# Designing a minibinder for an alphaproteobacterial exonuclease domain-containing protein

The target is an exonuclease domain-containing protein from Alphaproteobacteria.

Target sequence: MIPTYLVFDTETTGLPVRSARGEPPVPADDPRQPRVLSFAAIVANADGHEISRDKIYVRPEGFTVAECDARAIADGKRPASEINGLNDDFLNEYGHPIGAVLDIWNQAIDGGLIPVAFNAQFDTKMMRGELRSAGMPDRFEETPNICAMKALWPYRAEGLDVKSGGFVSLAIACEYFGIVNENAHDAMADAEAARAILERLIRDDRLPNPTLRTAKNHGATL

Starting binder: ITQKEVEELSAESREGLGSSEDNPFAKALKEFILAQFNKPAQKVISLAFDEFIKEEGEELKNASVEQLEDYFDEYFEKNPQKFAEQAAEEEKQ

Structure prediction before any mutation:
């Protein structure tokens, strides 16, 4: 049982803030960016089988969920707490400092684990933001990752019906693979769904190569 | 090819983005984006990317690679069936 993948999911205060077209990007650590409220990770072996799991609720520090909900409502958006069920009372009582999450993340990356998320572009940006806000390197340039969502294209010819025609949702993917996810938008439930999809991708020989973000890890040092 | 390698291409490499078929930045960006998909998807994504650059490349020539990924994903989500059909038709030929 050799640890290979870090399958993870985050629940947050909202969606990433993007700049208007033609404007510079909004940094991952900008105060307007969403904050991580729970983190779930499943360490899996090369076959996608679970070795261990951790779930951490995060104590809001320097912000409140109520403040983030109010901004979402002012922007005409559904507050994230209505989607994920996480509020200030719960997180202040049961949450840990973000450093507990960052320790698990950094330990996994130091151990050479490959992050896997259903929508890796979102979840890795959330981790980058928290690392930077804590004054740490975001490790993005050193961290290849796999997006399970983008790997699902071949199943369309075999009956996966995306309905929208675009990228598949986790709910549709779970329905297709027969994966029961009764607690959608719970970080551990969604991480387990992503691990089950990863296992299926591995069995079907359809797992893409990890995405490379920086030349620092290009074969010159290995 | 990595995101950083694409990002570090010179400002001159972006000249003609959207108007030149052989633009060096577009080629590097395409290679980076396609690497994120398994082989069966790459033909569909390649067709969509080429049209995205043709239609929007000049407007977006100064965007970061991360922004360009987001904009391409948005573009693809609008018309994914068009490119799937085009890819299937080209494979018959």
């Amino acid at each position: 049982m050799i640890p290979t993948y870090l399958v993870f999911d985050t629940e947050t205060t909202g969606l990433p803030v993007r700049s208007a077209r033609g404007e510079p990007p909004v940094p991952a650590d900008d105060p307007r960016q969403p904050r991580v409220l729970s983190f779930a990770a499943i360490v899996a072996n090369a076959d996608g089988h679970e070795i261990s799991r951790d779930k951490i609720y995060v104590r809001p520090e320097g912000f409140t969920v109520a403040e983030c909900d109010a901004r979402a409502i002012a922007d005409g958006k559904r507050p994230a707490s209505e989607i994920n069920g996480l509020n200030d009372d719960f997180l202040n009582e049961y949450g840990h400092p973000i450093g507990a999450v960052l320790d698990i993340w950094n330990q996994a990356i130091d151990g050479g684990l490959i992050p896997v998320a259903f929508n890796a572009q979102f979840d890795t940006k959330m981790m980058r933001g928290e690392l930077r806000s804590a004054g740490m390197p975001d490790r993005f340039e050193e961290t290849p990752n796999i997006c399970a969502m983008k790997a699902l294209w071949p199943y369309r010819a075999e009956g996966l019906d995306v309905k929208s025609g675009g990228f598949v949702s986790l709910a549709i993917a779970c329905e297709y693979f027969g994966i029961v996810n009764e607690n959608a938008h719970d970080a551990m439930a969604d991480a387990e769904a992503a691990r089950a999809i990863l296992e299926r991708l591995i069995r079907d020989d359809r797992l893409p190569n990890p995405t490379l973000r920086t030349a620092k890890n290009h074969g010159a040092t290995l | 090819i990595t995101q950083k390698e694409v990002e570090e291409l010179s400002a001159e490499s972006r000249e003609g983005l959207g108007s030149s078929e052989d633009n060096p930045f577009a080629k590097a960006l395409k290679e980076f984006i396609l690497a994120q998909f398994n082989k069966p998807a790459q033909k569909v994504i390649s067709l969509a990317f080429d049209e995205f650059i043709k239609e929007e490349g000049e407007e977006l020539k100064n965007a970061s690679v991360e922004q360009l990924e987001d904009y391409f994903d948005e573009y693809f989500e609008k018309n994914p069936q068009k490119f799937a059909e085009q890819a299937a038709e080209e494979e018959k030929q």

Every structure and binding outcome here comes from computation rather than experiment.

## 1. D70Q

Problem: In the binder's helix 4, Asp70 forms a salt bridge with target Arg18 and a hydrogen bond with Gln121. What happens with a neutral amide there?

Solution: The design ranks lower and yields no reliable pose. Glutamine can hydrogen-bond but lacks the negative charge that probably suits this basic patch.

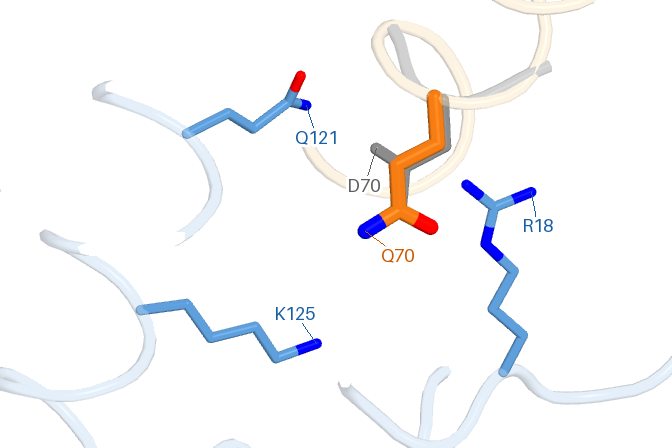
D70Q near target Arg18, Gln121 and Lys125, with the old side chain gray, the new one orange and target residues blue. Throughout, dashed lines are the polar contacts of just the one model drawn; some don't hold up in repeat predictions, and the text doesn't count them.

## 2. E5D

Problem: Binder Glu5, in helix 1, has no lasting target contact. Does shortening it matter?

Solution: The change is predicted to be neutral and is not kept. Asp5 makes no stable contact either.

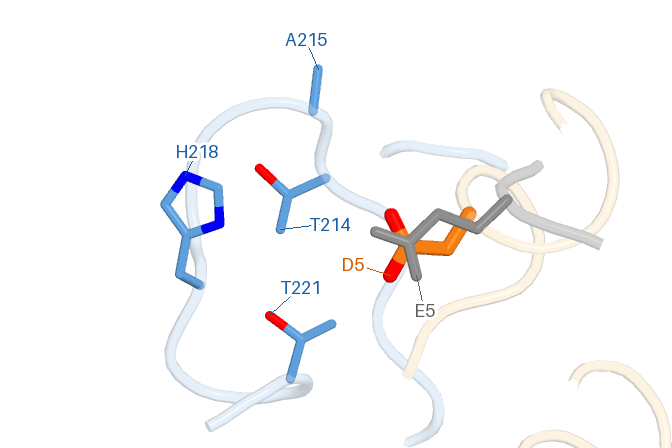
E5D near target Thr214, Ala215, His218 and Thr221.

## 3. P40E

Problem: Pro40, in the binder's helix 3, rests against target Pro154. How does glutamate compare?

Solution: Predicted affinity rises, and P40E enters the baseline. Glu40 still touches Pro154 and adds a salt bridge to target Arg206, the likely source of the gain.

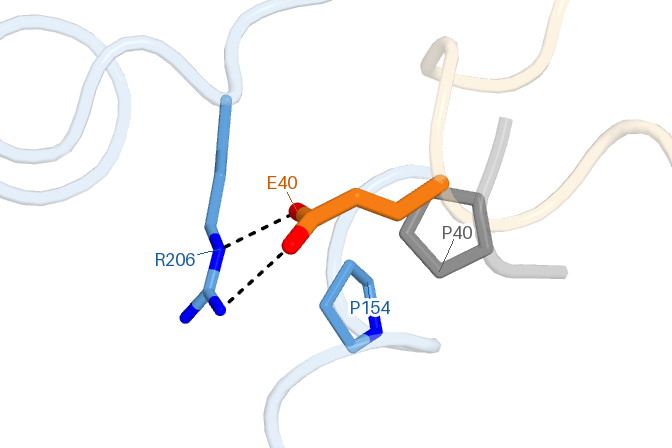
P40E with target Pro154 and Arg206.

## 4. F37M, E40F, E74R, E77D

Problem: Binder Phe37 lies against target Lys150, and Glu40 pairs with Arg206. Binder Glu74 pairs with target Arg18, while Glu77 reaches Arg156, Gly166 and Phe167. What if all four change?

Solution: The variant ranks far lower, with no dependable pose. Removing the acid at 40 and reversing the charge facing Arg18 are plausible causes, but no single change is isolated.

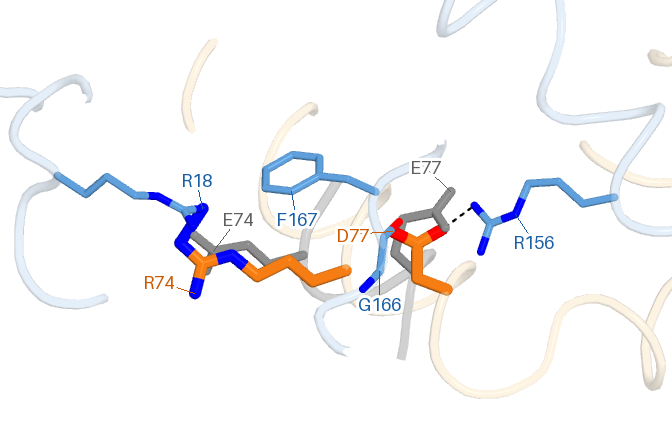
E77D and E74R with target Arg18, Arg156, Gly166 and Phe167.

## 5. E40D, E56K, E69V, D73A

Problem: Binder Glu40 pairs with target Arg206, Glu56 with Arg21, and both Glu69 and Asp73 with Lys150. What follows from shortening the first acid, reversing the second and neutralizing the others?

Solution: Predicted affinity falls sharply, and the binder cannot be placed with confidence. The combined loss of charge complementarity is a likely explanation.

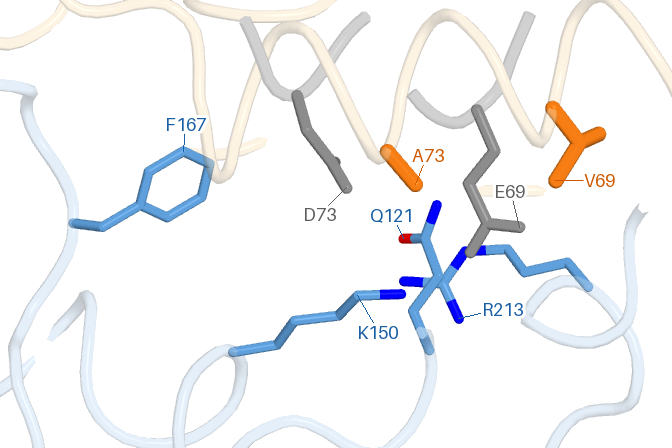
D73A and E69V with target Gln121, Lys150, Phe167 and Arg213.

## 6. Q3G, E40Q, Q67R, D70I

Problem: Binder Gln3 grazes target Phe140, and Glu40 pairs with Arg206. Binder Gln67 hydrogen-bonds to target Ser19 and the Glu23 backbone, and Asp70 to Gln121. How does this combination fare?

Solution: It is predicted to be strongly deleterious. Gly3 makes a backbone hydrogen bond with target Leu212, and Arg67 keeps Ser19 but loses Glu23. Gln40 loses the salt bridge, and Ile70 only brushes Gln121. These polar losses may together outweigh the gains.

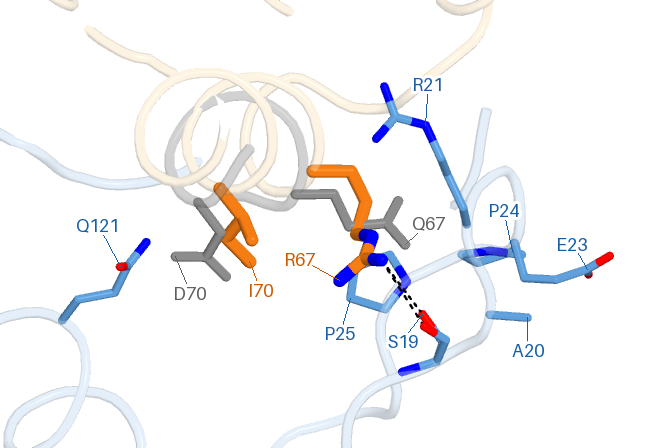
Q67R and D70I with target Ser19, Arg21, Glu23, Pro25 and Gln121.

## 7. E69D

Problem: In helix 4, binder Glu69 touches target Gln121 and forms a salt bridge with Lys150. What does a shorter acid do?

Solution: This design ranks higher and becomes the baseline. Asp69 hydrogen-bonds to Gln121 and pairs with target Arg213. Binder Glu77 also trades packing against target Gly166 and Phe167 for hydrogen bonds to their backbone. The shorter acid may seat the helix better.

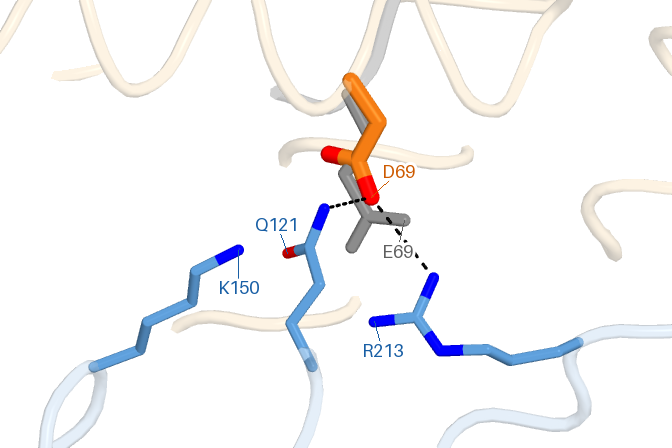
E69D with target Gln121, Lys150 and Arg213.

## 8. E40Q, E66Q, D70Y, F76Y

Problem: Binder Glu40 pairs with target Arg206, and Glu66 with Lys125 and Arg128. Binder Asp70 meets target Arg18 and Gln121, while Phe76 lies against Trp153, Gly166 and Phe167. What is the joint effect?

Solution: Predicted affinity falls steeply, and no reliable pose emerges. Removing three acids opposite a basic surface is a reasonable suspect, although Tyr76 may contribute.

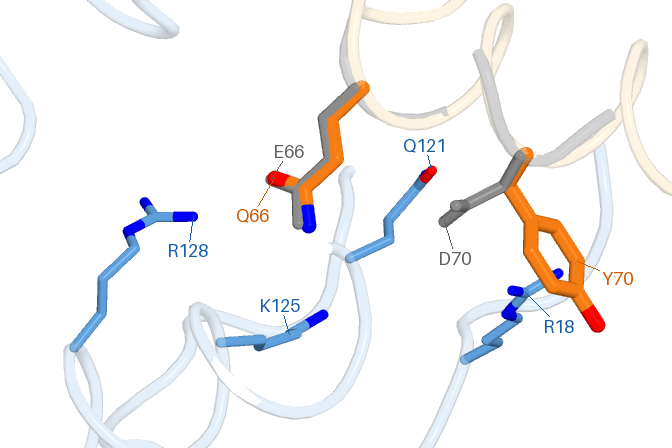
D70Y and E66Q, laid onto the earlier design's pose, with target Arg18, Gln121, Lys125 and Arg128.

## 9. E8T

Problem: Binder Glu8, in helix 1, just brushes target Asn217. What about a small, uncharged threonine?

Solution: The ranking is essentially unchanged, so the baseline stays. Thr8 has no persistent contact, suggesting that the original one contributes little.

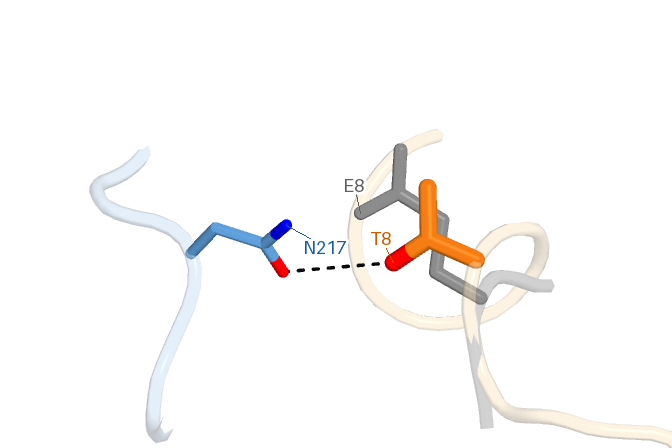
E8T beside target Asn217.

## 10. N38L

Problem: In the loop before helix 3, binder Asn38 hydrogen-bonds to the backbone of target Ala151 and Arg206 and touches Pro154. How does a similarly sized hydrophobic residue compare?

Solution: It ranks much lower. Leu38 packs against Pro154, Arg206 and Pro208, but its side chain cannot hydrogen-bond. Nonpolar contact apparently cannot replace the amide's bonds.

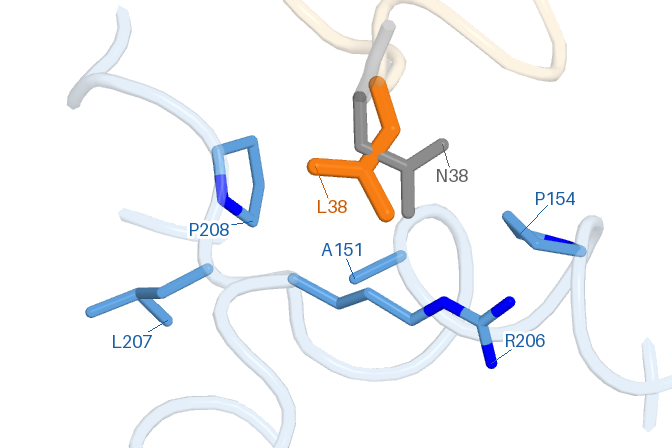
N38L with target Ala151, Pro154, Arg206, Leu207 and Pro208.

## 11. N38Y

Problem: Tyrosine offers both a ring and a hydroxyl. What happens when it takes over from binder Asn38, against target Ala151, Pro154 and Arg206?

Solution: The change is predicted to be highly deleterious, leaving the pose uncertain. The ring is probably too bulky, and its hydroxyl too distant, to reproduce asparagine's hydrogen bonds.

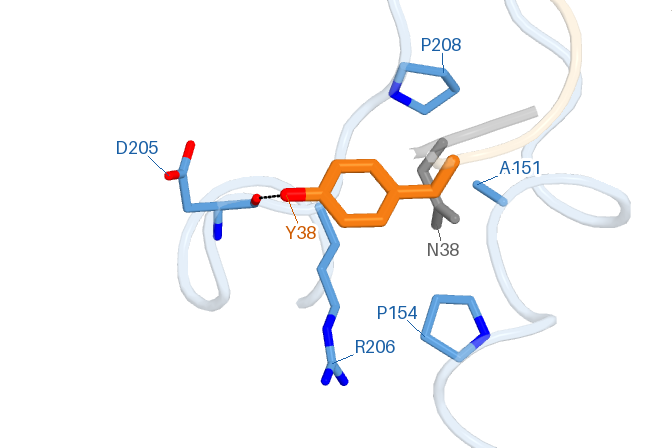
N38Y with target Ala151, Pro154, Asp205, Arg206 and Pro208.

## 12. E8Y

Problem: Binder Glu8 makes only glancing contact with target Asn217. What does a large aromatic residue do here?

Solution: Predicted affinity holds about level, and the change is not kept. Tyr8 reaches target His218 and Leu222, while packing elsewhere, including binder Gln3 against target Arg213, is lost. With aromatic, small and acidic residues ranking alike, this position seems peripheral.

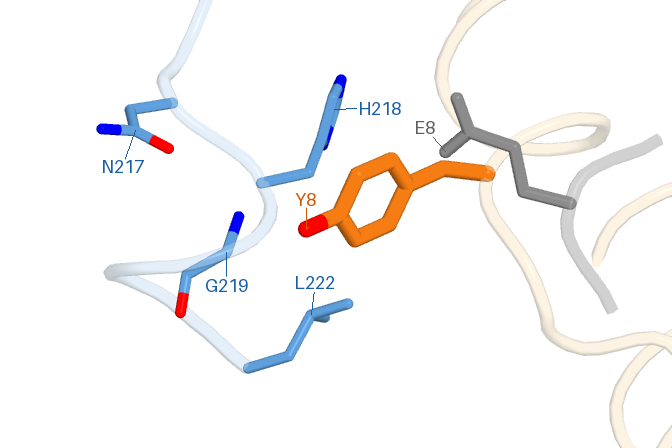
E8Y with target Asn217, His218, Gly219 and Leu222.

## 13. E40H, E77R, Q81F, A84L

Problem: Binder Glu40 pairs with target Arg206, and Glu77 hydrogen-bonds to the backbone of Gly166 and Phe167. Binder Gln81 has no regular partner, and Ala84 touches target Trp153. How do these bulkier replacements fare?

Solution: They rank far lower, with no trustworthy pose. Lost acids or crowding near Trp153 could be responsible, but the effects cannot be separated.

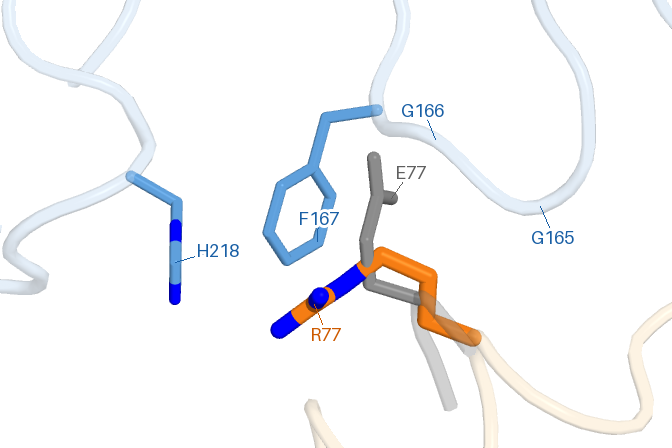
E77R with target Gly165, Gly166, Phe167 and His218.

## 14. F37L

Problem: The binder's loop residue Phe37 packs against target Lys150 and Phe167. Does it matter whether this hydrophobic side chain is aromatic?

Solution: Predicted affinity falls a long way. Leu37 keeps Lys150 but loses Phe167, and neighboring binder Gln36 loses its hydrogen bond to Lys150. A broad, flat ring probably spans this site better than a branched chain.

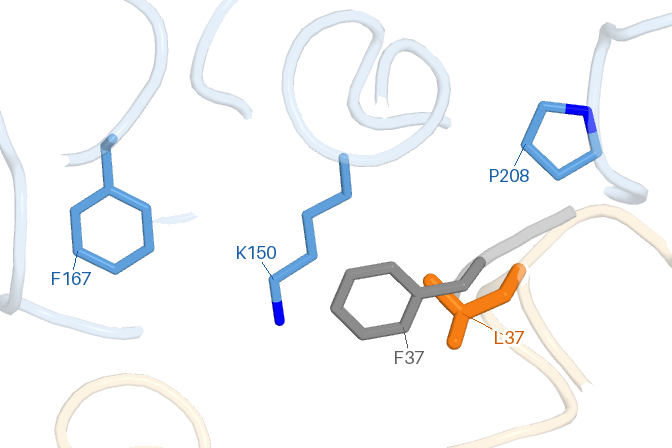
F37L with target Lys150, Phe167 and Pro208.

## 15. Q36I

Problem: At the end of helix 2, binder Gln36 hydrogen-bonds to target Lys150 and touches Thr211. What does isoleucine do there?

Solution: The design ranks lower. Ile36 merely packs against Lys150, and binder Glu66 loses its salt bridge to target Arg128. The lysine's charged tip likely favors a hydrogen-bond acceptor.

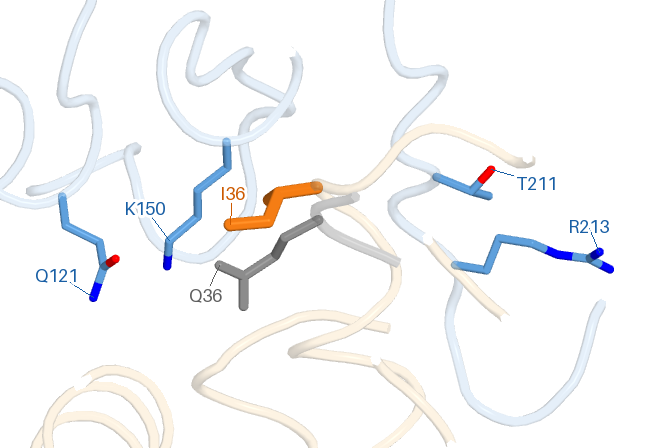
Q36I with target Gln121, Lys150, Thr211 and Arg213.

## 16. T2S, F37Y, D70E, P80G

Problem: Binder Thr2 touches target Leu212, and Phe37 touches Lys150 and Phe167. Binder Asp70 meets target Arg18 and Gln121, while Pro80 rests on Trp153, Gly165 and Gly166. What do these changes do together?

Solution: The set is predicted to be beneficial and joins the baseline. Ser2 and Tyr37 keep their partners, and Glu70 packs against Gln121 and pairs with target Lys125. Gly80 makes only light contact, while binder Phe76 gains a backbone hydrogen bond with Gly166. Longer reach at 70 or a freer backbone at 80 may help, but neither is tested alone.

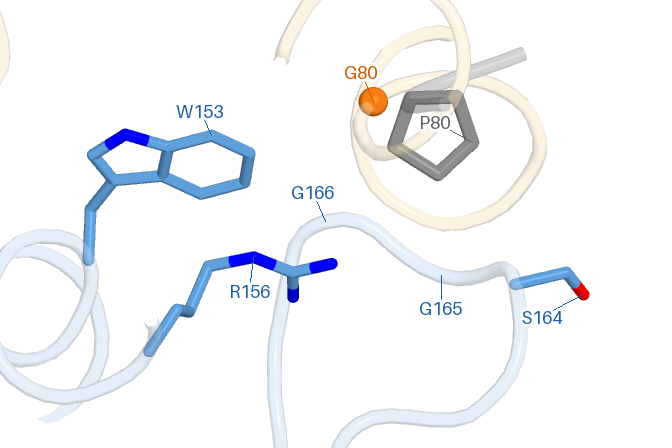
P80G with target Trp153, Arg156, Ser164, Gly165 and Gly166.

## What this target wants from a binder

The best design comes from step 16 and carries T2S, F37Y, P40E, E69D, D70E and P80G. It ranks far higher than the start, with a confidently predicted interface.

Final binder: ISQKEVEELSAESREGLGSSEDNPFAKALKEFILAQYNKEAQKVISLAFDEFIKEEGEELKNASVEQLDEYFDEYFEKNGQKFAEQAAEEEKQ

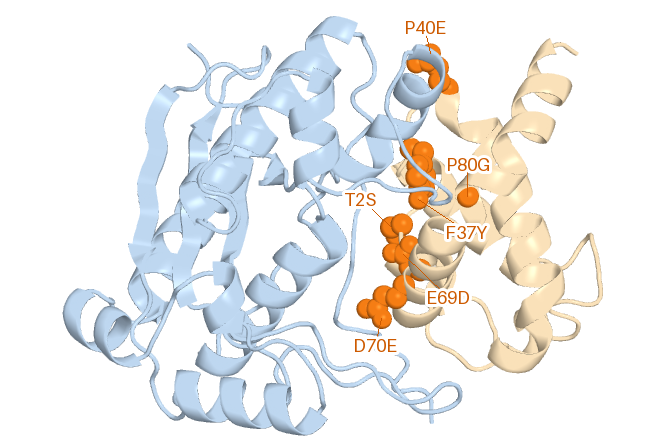
The final complex, with the target pale blue, the binder pale orange and side chains that differ from the start as orange spheres.

The predictions favor acids facing the target's basic residues: binder Glu40 opposite Arg206, Asp69 opposite Arg213, and a negative charge at 70 near Arg18 and Lys125. Binder Glu56, Glu66, Asp73 and Glu74 also form salt bridges, though none is tested alone.

They also favor a hydrogen-bond acceptor at binder position 36 for target Lys150, an aromatic ring at 37 against Lys150 and Phe167, and asparagine's compact amide at 38 for the target backbone. Binder Ala41, Val44, Phe76 and Ala84 supply nonpolar contact with target Trp153, while positions 5 and 8 tolerate the changes tried.

The predictions argue against stripping or reversing the interface acids, replacing the amides at 36 and 38 with hydrophobic side chains, and giving up the ring at 37.